The target is a DUF1840 domain-containing protein from Burkholderiaceae: MIHQFQTKNAAPVIMLDDLTHRIFNAIGRPFENQGIFLPEQIPGYIERLQAAINAEQNSATSSSASDDDDQSAGLSPLGRRAYPFLELLRRAQESQEPVIWGT

The starting binder is a 123-residue nanobody: QLQLQESGPGLVKPSETLSLTCTVSGGSVSNSNYIWGWIRQPPGKGLEWIGHIYSSGRPRYNPSLENRVTISVDTSKNQFSLKLSSVTAADTAVYYCARIALEYHPGHEAFVRGQGTLVTVSS

A model of the two together, with the target as the first chain:
């Protein structure tokens, strides 16, 4: 299942269900099939998503987990997969526009 | 069960004021956990945020529209409204009212939208 997220003046971002739920879990908001991020909410979501990316990256380097697929990739999986969505949020913040999905 | 219903004239003349009302049932416009918003979709285009209003009565508007938009709440009727002045053909769109959660609240949807109402601006 895929979800399309859009903001004015930027290309939409399309994400699979698993990534979508991971991102929404990281920002502390349950995913629903439709919704909106208001312009005033977006800075906090950017901070939370970036913090989750940093925490995952730090955990992977600190723990030295030998069986973890994250180690085989050499990078934070959330950071790599979430980059287009994080860019969408930054664009929306710059433009003072919401992010909308499920229309 | 929460429902939002848009109402108002479907045809508005250029230079006049577009006026819509959203009637809320199954919830309260006074609930401080939520804000109440208007969005629109012009034909063949993406959604555009018009503005929203907090339960306190404080509005926030899209800067591109703020000179022409007023959003207000009527707690006695459990309604909130949109007025958009000096309309042109560019304001032709499907208009939606919405309830938006300020914070996550278990058991409540973060975003609820009405079915929408088409408003055509035509002479």
């Amino acid at each position: 299942m895929i979800h399309q997220f859009q903001t004015k003046n930027a290309a939409p971002v399309i994400m699979l269900d698993d990534l979508t739920h991971r991102i929404f879990n990281a920002i502390g908001r349950p995913f629903e099939n439709q919704g909106i991020f208001l312009p005033e909410q977006i800075p906090g979501y950017i901070e939370r998503l970036q913090a989750a990316i940093n925490a995952e990256q730090n955990s992977a380097t600190s723990s030295s987990a030998s069986d973890d697929d994250d180690q085989s990739a050499g990078l934070s999986p959330l950071g790599r997969r979430a980059y287009p969505f994080l860019e969408l949020l930054r664009r929306a913040q710059e433009s003072q526009e919401p992010v909308i999905w499920g229309t | 069960q929460l429902q939002l219903q848009e109402s108002g004239p479907g045809l508005v003349k250029p230079s006049e004021t577009l006026s819509l009302t959203c009637t809320v049932s199954g919830g309260s416009v006074s609930n401080s956990n939520y804000i109440w918003g208007w969005i629109r979709q012009p034909p063949g285009k993406g959604l555009e945020w018009i503005g929203h209003i907090y339960s306190s009565g404080r509005p926030r508007y899209n800067p591109s529209l703020e000179n022409r938009v007023t959003i207000s709440v009527d707690t006695s009727k459990n309604q909130f409204s949109l007025k958009l002045s000096s309309v042109t053909a560019a304001d032709t769109a499907v208009y939606y009212c919405a309830r938006i959660a300020l914070e996550y609240h278990p058991g409540h949807e973060a975003f609820v939208r009405g079915q929408g109402t088409l408003v055509t601006v035509s002479s």

The site spans strand, helix and loop residues of the target. The binder's CDR3 loop meets target Pro30, Glu32, Gln34, Gly35, Ile36 and Leu38, while CDR1 also touches that leucine and CDR2 gathers around target Glu40 on a helix. The binder's framework reaches target Lys8, Pro39, Pro98, Ile100 and Thr103.

None of these binders has been made or tested; all structures and binding effects are computed predictions. Numbering runs sequentially along each chain and follows no antibody scheme, and residues belong to the binder unless marked as the target's. Each design is built on and compared with the parent sequence, meaning the best one so far.

Is binding enhanced by mutating arginine 60 to histidine and alanine 110 to proline?

Result: No, predicted binding is diminished. In the parent sequence, Arg60 in CDR2 forms a salt bridge with target Glu40, and the Ala110 backbone in CDR3 hydrogen-bonds to target Glu32. Histidine is shorter and mostly neutral, and proline lacks a backbone NH, so either could be responsible. The design cannot be placed reliably on the target.

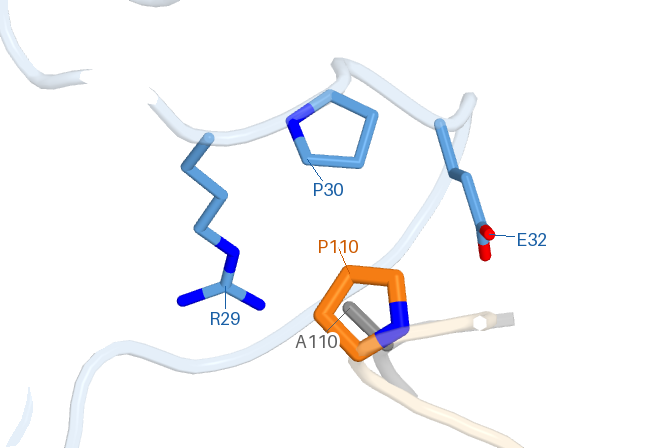
Alanine 110 (gray) to proline (orange), with target Arg29, Pro30 and Glu32 in blue. Dashes in these pictures mark polar contacts in a single prediction; some don't hold up in repeat predictions, and the text doesn't count them.

Is binding preserved when tyrosine 104 is changed to proline?

Result: Preserved and improved, in the prediction, and this becomes the parent sequence. This CDR3 position shifts its contact from target Pro30 to target Arg29. Pro106 takes over at target Pro30, and hydrogen bonds link the Leu102 backbone to target Gln41 and Ser64 to target Lys8. His52 loses target Leu38, and Phe111 its backbone bond to target Glu32. Proline may hold the loop in a better-fitting shape.

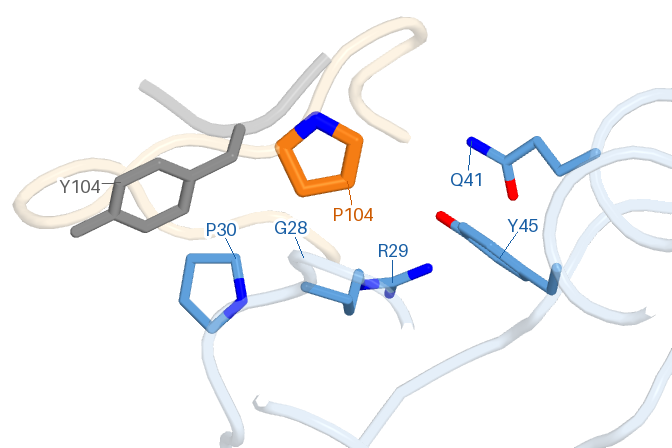
Tyrosine 104 to proline, near target Arg29, Pro30 and Gln41.

Does arginine 60 to glutamine confer improved recognition of the target?

Result: No, modelled recognition worsens. Arg60 pairs with target Glu40 and hydrogen-bonds to target Gln96, whereas neutral Gln60 only grazes the glutamate. The framework links from Glu48 to target Lys8 and Asn62 to target Glu97 also disappear. The missing positive charge is a likely cause.

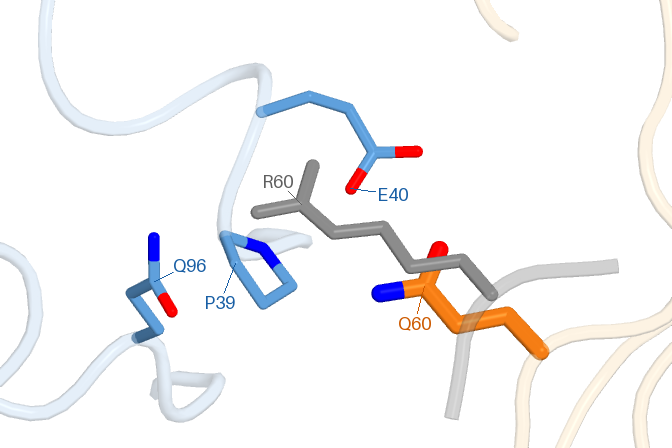
Arginine 60 to glutamine, near target Pro39, Glu40 and Gln96.

Would a design changing leucine 102 to proline be preferred over the parent sequence?

Result: No, the parent is predicted to bind better. This CDR3 position keeps its backbone hydrogen bond to target Gln41, and only the bond between Arg60 and target Gln96 is lost. The contacts explain little; proline may strain the loop here.

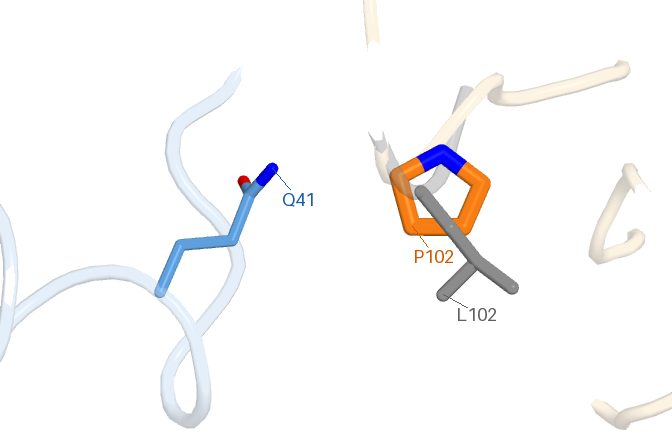
Leucine 102 to proline, beside target Gln41.

Is binding enhanced by histidine 52 to leucine together with proline 106 to tryptophan?

Result: No, computed binding is diminished. In CDR2, Leu52 cannot make histidine's hydrogen bond to target Glu40 and merely brushes target Leu38. In CDR3, Trp106 still rests against target Pro30. Among other shifts, Glu48 loses target Lys8 and Trp49 loses target Pro39. The missing hydrogen bond is a plausible cause, though the mutations are not separated.

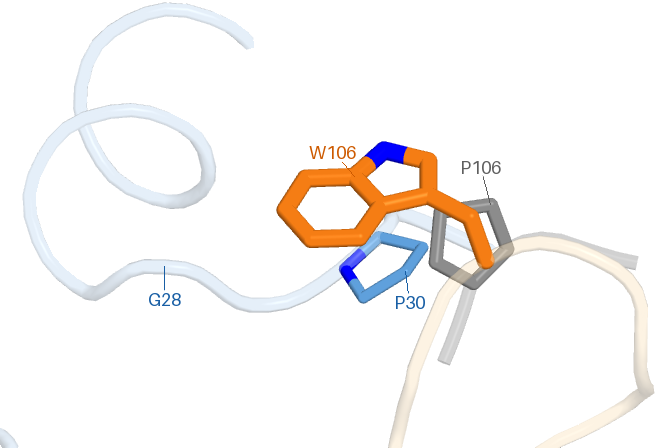
Proline 106 to tryptophan, near target Gly28 and Pro30.

Is binding preserved with tyrosine 54 to lysine and proline 104 to leucine?

Result: No, it is predicted to fall sharply. The mutations replace a CDR2 hydrogen-bond partner of target Glu40 and the proline lying against target Arg29. No dependable bound arrangement emerges, so the loss cannot be assigned to either.

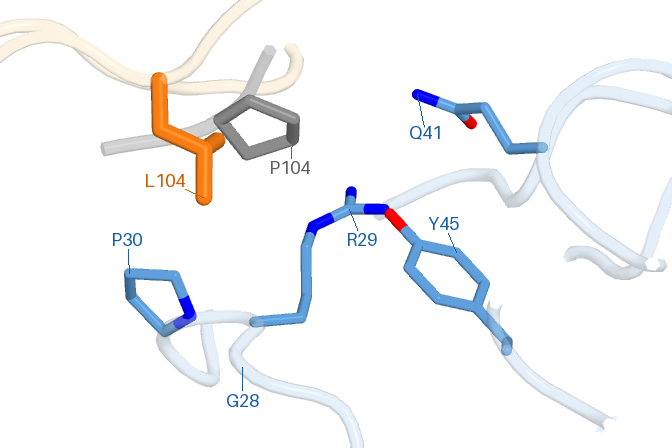
Proline 104 to leucine, near target Arg29, Pro30 and Gln41.

Do arginine 60 to lysine and histidine 105 to glutamate confer improved recognition?

Result: No; predicted recognition is about the same, and the parent sequence stays. Lys60 keeps the salt bridge to target Glu40 but not the hydrogen bond to target Gln96, suggesting that charge is the main requirement. Position 105 in CDR3 only skims target Pro30 with either side chain.

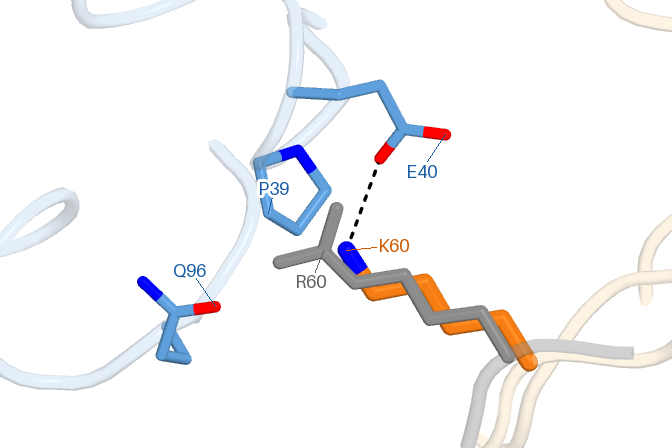
Arginine 60 to lysine, near target Pro39, Glu40 and Gln96.

Would phenylalanine 111 to leucine be preferred for engaging the target?

Result: No, the parent is expected to bind better. The Phe111 ring in CDR3 lies across target Gln34, Gly35 and Ile36. Glycine leaves the strand backbone exposed, which may suit a flat ring better than branched leucine, although the placement of this design is uncertain.

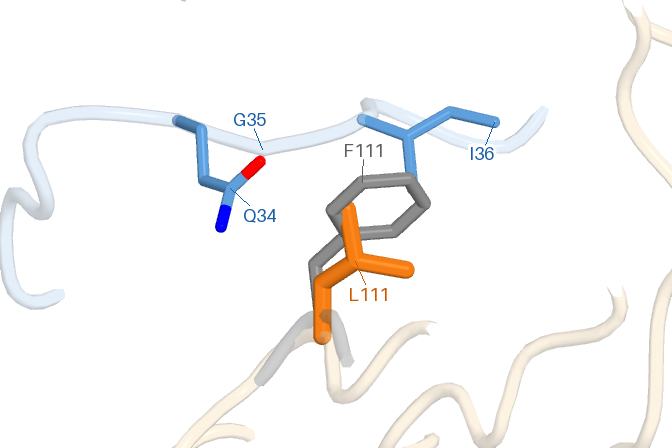
Phenylalanine 111 to leucine, near target Gln34, Gly35 and Ile36.

Is binding enhanced by mutating glutamate 109 to lysine?

Result: Yes, predicted binding is enhanced, and Lys109 joins Pro104 in the parent sequence. Both side chains at this CDR3 position make only marginal contact with target Glu32, so contacts do not explain the gain. Reversing the charge may relieve repulsion from that glutamate.

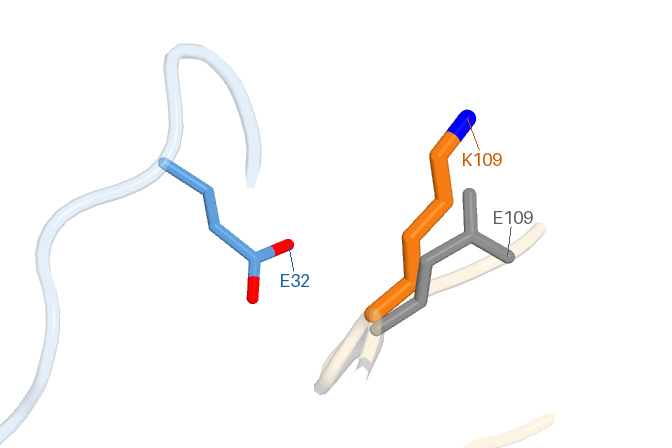
Glutamate 109 to lysine, beside target Glu32.

Is binding preserved with histidine 108 to lysine and phenylalanine 111 to leucine?

Result: No, modelled binding is greatly reduced. His108 in CDR3 grazes target Glu32, while Lys108 finds no lasting partner. Leu111 covers target Gly35 but no longer reaches target Gln34 or Ile36. This fits the earlier leucine result, though Lys108 may add to the loss.

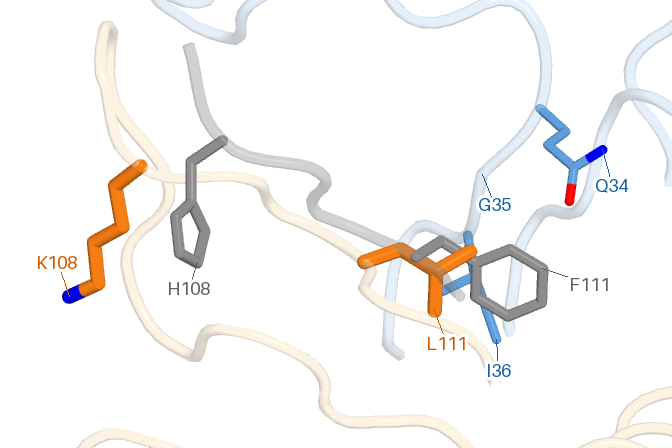
Phenylalanine 111 to leucine and histidine 108 to lysine, with target Gln34, Gly35 and Ile36.

Does proline 104 to glycine confer improved recognition?

Result: No, computed recognition worsens markedly. Gly104 gives up the contact with target Arg29 and hardly reaches target Pro30. Its neighbours also let go: Leu102 of target Gln41, and Pro106 of target Pro30. Flexible glycine probably fails to hold the loop as proline does.

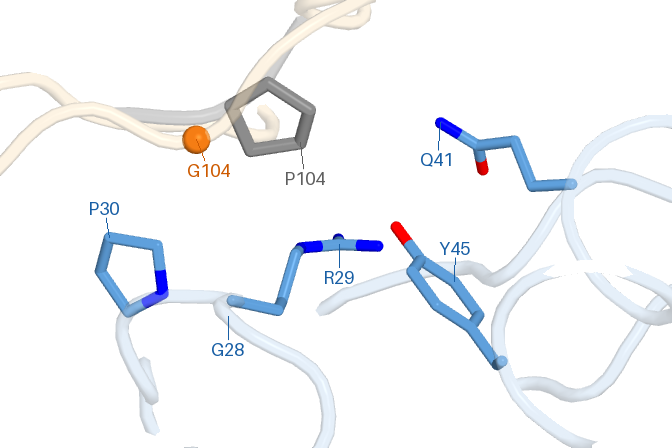
Proline 104 to glycine, near target Arg29, Pro30 and Gln41.

Would changing the binder's isoleucine 100 to glutamine be preferred?

Result: No, the parent is predicted to bind far better. Both side chains sit against target Ile36 and Leu38, so this CDR3 position keeps its partners. The likely difference is chemical, since a polar amide gives up water at this hydrophobic patch and gains little in return.

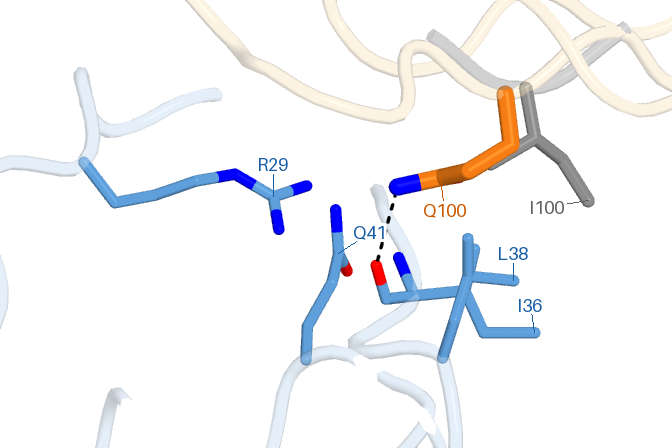
Isoleucine 100 to glutamine, near target Arg29, Ile36, Leu38 and Gln41.

Is binding enhanced by phenylalanine 111 to arginine?

Result: No, predicted binding is greatly diminished. There is no trustworthy complex to inspect, but a flexible, charged side chain is probably a poor substitute for the ring over target Gly35 and Ile36.

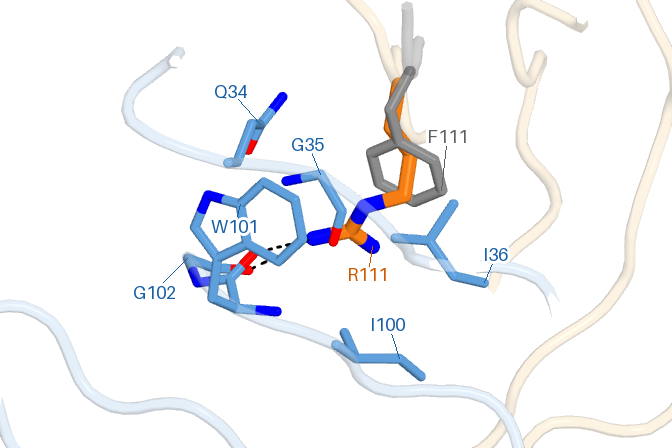
Phenylalanine 111 to arginine, near target Gln34, Gly35, Ile36 and Trp101.

Is binding preserved when proline 106 is changed to tyrosine?

Result: Yes, it is essentially preserved in the model, and the parent sequence is kept. Tyr106 leans on target Pro30 just as proline does, suggesting that this contact does not depend on proline's rigidity.

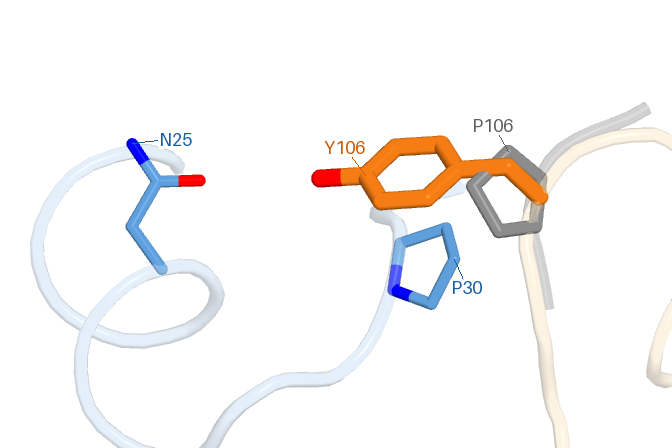
Proline 106 to tyrosine, near target Asn25 and Pro30.

Does alanine 110 to aspartate confer improved recognition?

Result: No, predicted recognition is much worse. The Ala110 backbone hydrogen-bonds to target Glu32, so aspartate would bring one negative charge close to another. Repulsion or crowding is plausible, but the new contacts cannot be modelled with confidence.

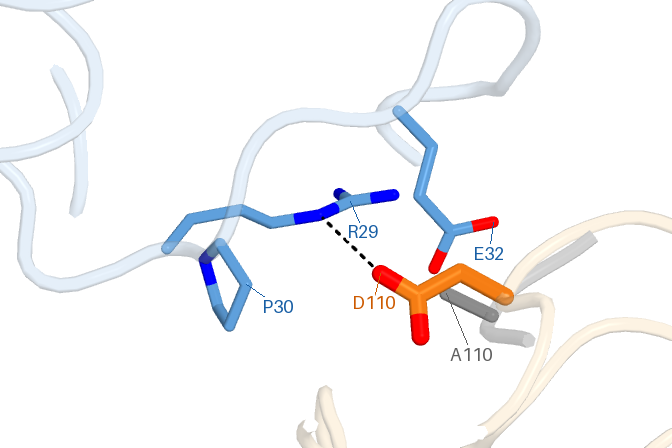
Alanine 110 to aspartate, near target Arg29, Pro30 and Glu32.

Would phenylalanine 111 to tyrosine be preferred over the parent sequence?

Result: No; neither is expected to bind better, so Phe111 stays. Tyr111 spans the same target residues, Gln34, Gly35 and Ile36. The shared aromatic ring appears to be what counts, with the hydroxyl making little difference.

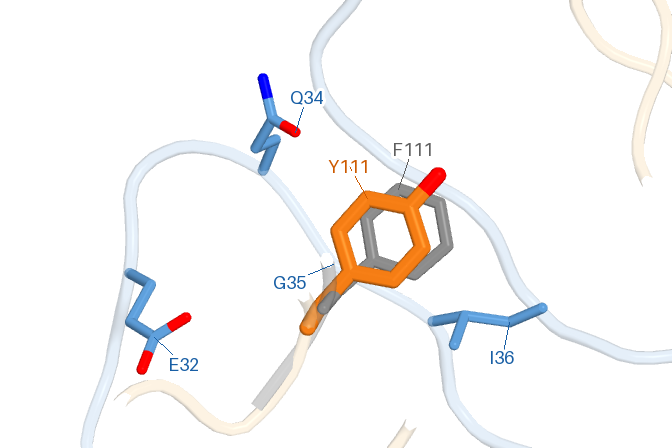
Phenylalanine 111 to tyrosine, near target Glu32, Gln34, Gly35 and Ile36.

Is binding enhanced by phenylalanine 111 to isoleucine?

Result: No, computed binding drops steeply, and the design has no well-defined position on the target. Isoleucine is hydrophobic but lacks a flat face, so hydrophobicity alone seems insufficient over target Gly35 and its neighbours.

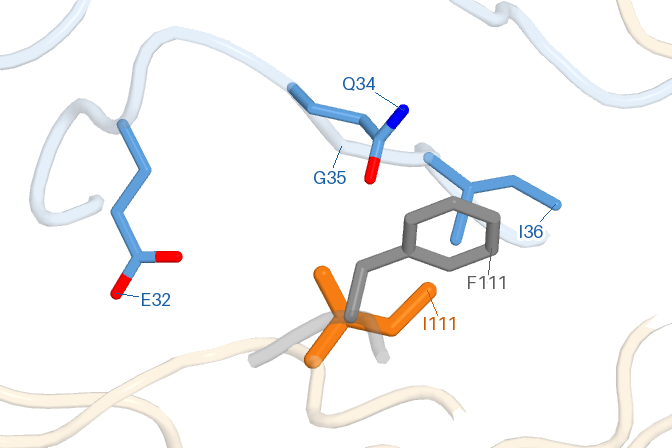
Phenylalanine 111 to isoleucine, near target Glu32, Gln34, Gly35 and Ile36.

Is binding preserved with isoleucine 35 to alanine and histidine 105 to glutamate?

Result: Preserved and greatly improved, by prediction, and both mutations enter the parent sequence. In CDR1, Ile35 presses against target Leu38, whereas Ala35 only brushes it. Position 105 remains at the fringe of target Pro30, and Arg60 loses its bond to target Gln96. These contacts do not explain the gain. Alanine may relieve crowding, and Glu105 brings no benefit in its earlier pairing with Lys60, but neither mutation is tried alone.

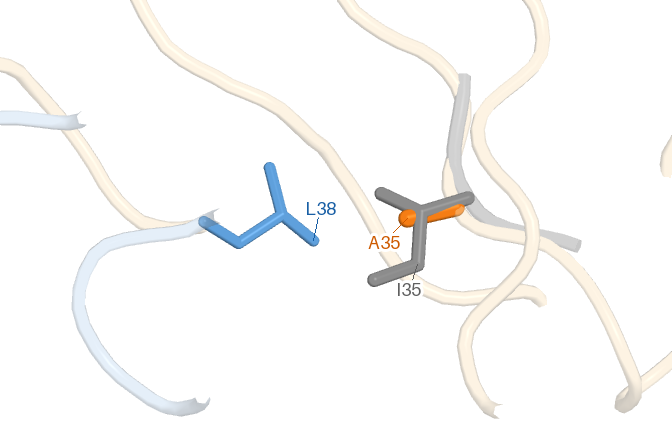
Isoleucine 35 to alanine, beside target Leu38.

Do tyrosine 54 to asparagine and proline 104 to glycine confer improved recognition?

Result: No, modelled recognition worsens greatly. The shorter Asn54 loses the hydrogen bond to target Glu40, and Gly104 leaves target Arg29. Backbone bonds form from Ala101 to target Gln41 and Phe111 to target Glu32, but Glu48, Asn62 and Pro106 lose their target partners. Gly104 alone is already very costly, so the share due to Asn54 is unclear.

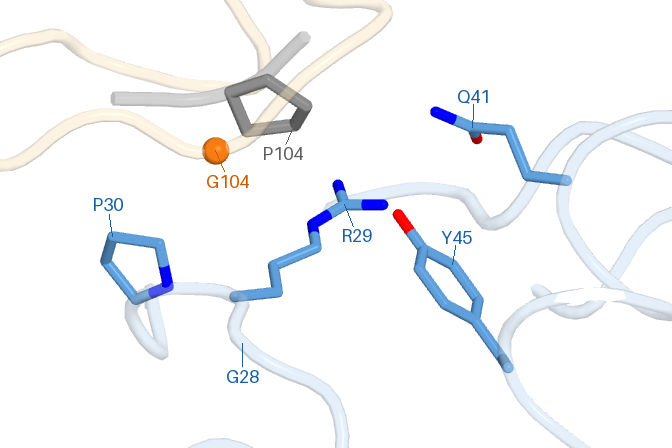
Proline 104 to glycine, near target Gly28, Arg29 and Pro30.

The best design overall combines isoleucine 35 to alanine, tyrosine 104 to proline, histidine 105 to glutamate and glutamate 109 to lysine. It is predicted to bind far better than the starting nanobody, with a confidently modelled interface.

Its sequence is: QLQLQESGPGLVKPSETLSLTCTVSGGSVSNSNYAWGWIRQPPGKGLEWIGHIYSSGRPRYNPSLENRVTISVDTSKNQFSLKLSSVTAADTAVYYCARIALEPEPGHKAFVRGQGTLVTVSS

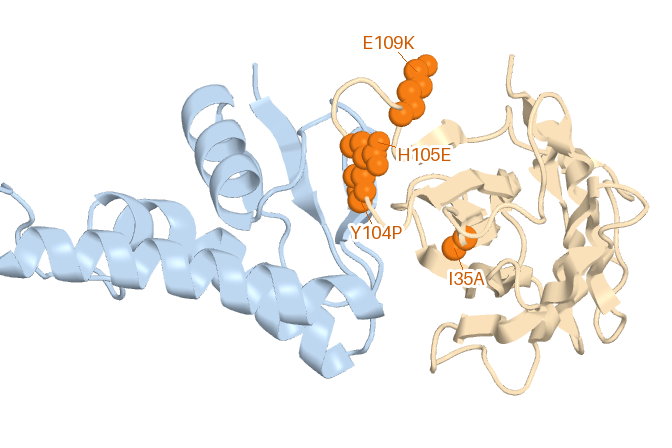
The final complex, with the target pale blue, the binder pale orange and the side chains that differ from the start as orange spheres.

In CDR3, the predictions favor an aromatic ring at 111, phenylalanine or tyrosine, over target Gln34, Gly35 and Ile36, and hydrophobic Ile100 against target Ile36 and Leu38. They favor proline at 104 beside target Arg29, where it appears to steady the Leu102 backbone bond to target Gln41, while 106 accepts proline or tyrosine. Near target Glu32, they prefer a small, neutral alanine at 110 and lysine over glutamate at 109.

Around target Glu40, the favored designs keep a positive charge at 60 and the hydrogen-bonding His52 and Tyr54, although those two are only changed alongside other mutations. Ala35 and Glu105 are favored as a pair. The unchanged framework adds nonpolar contacts through Leu47 and Trp49, and polar ones through Glu48, Asn62 and Ser64.

The predictions argue against aliphatic or charged replacements for the ring at 111, a polar side chain at 100, glycine at 104, proline at 102, aspartate at 110 and loss of the charge at 60.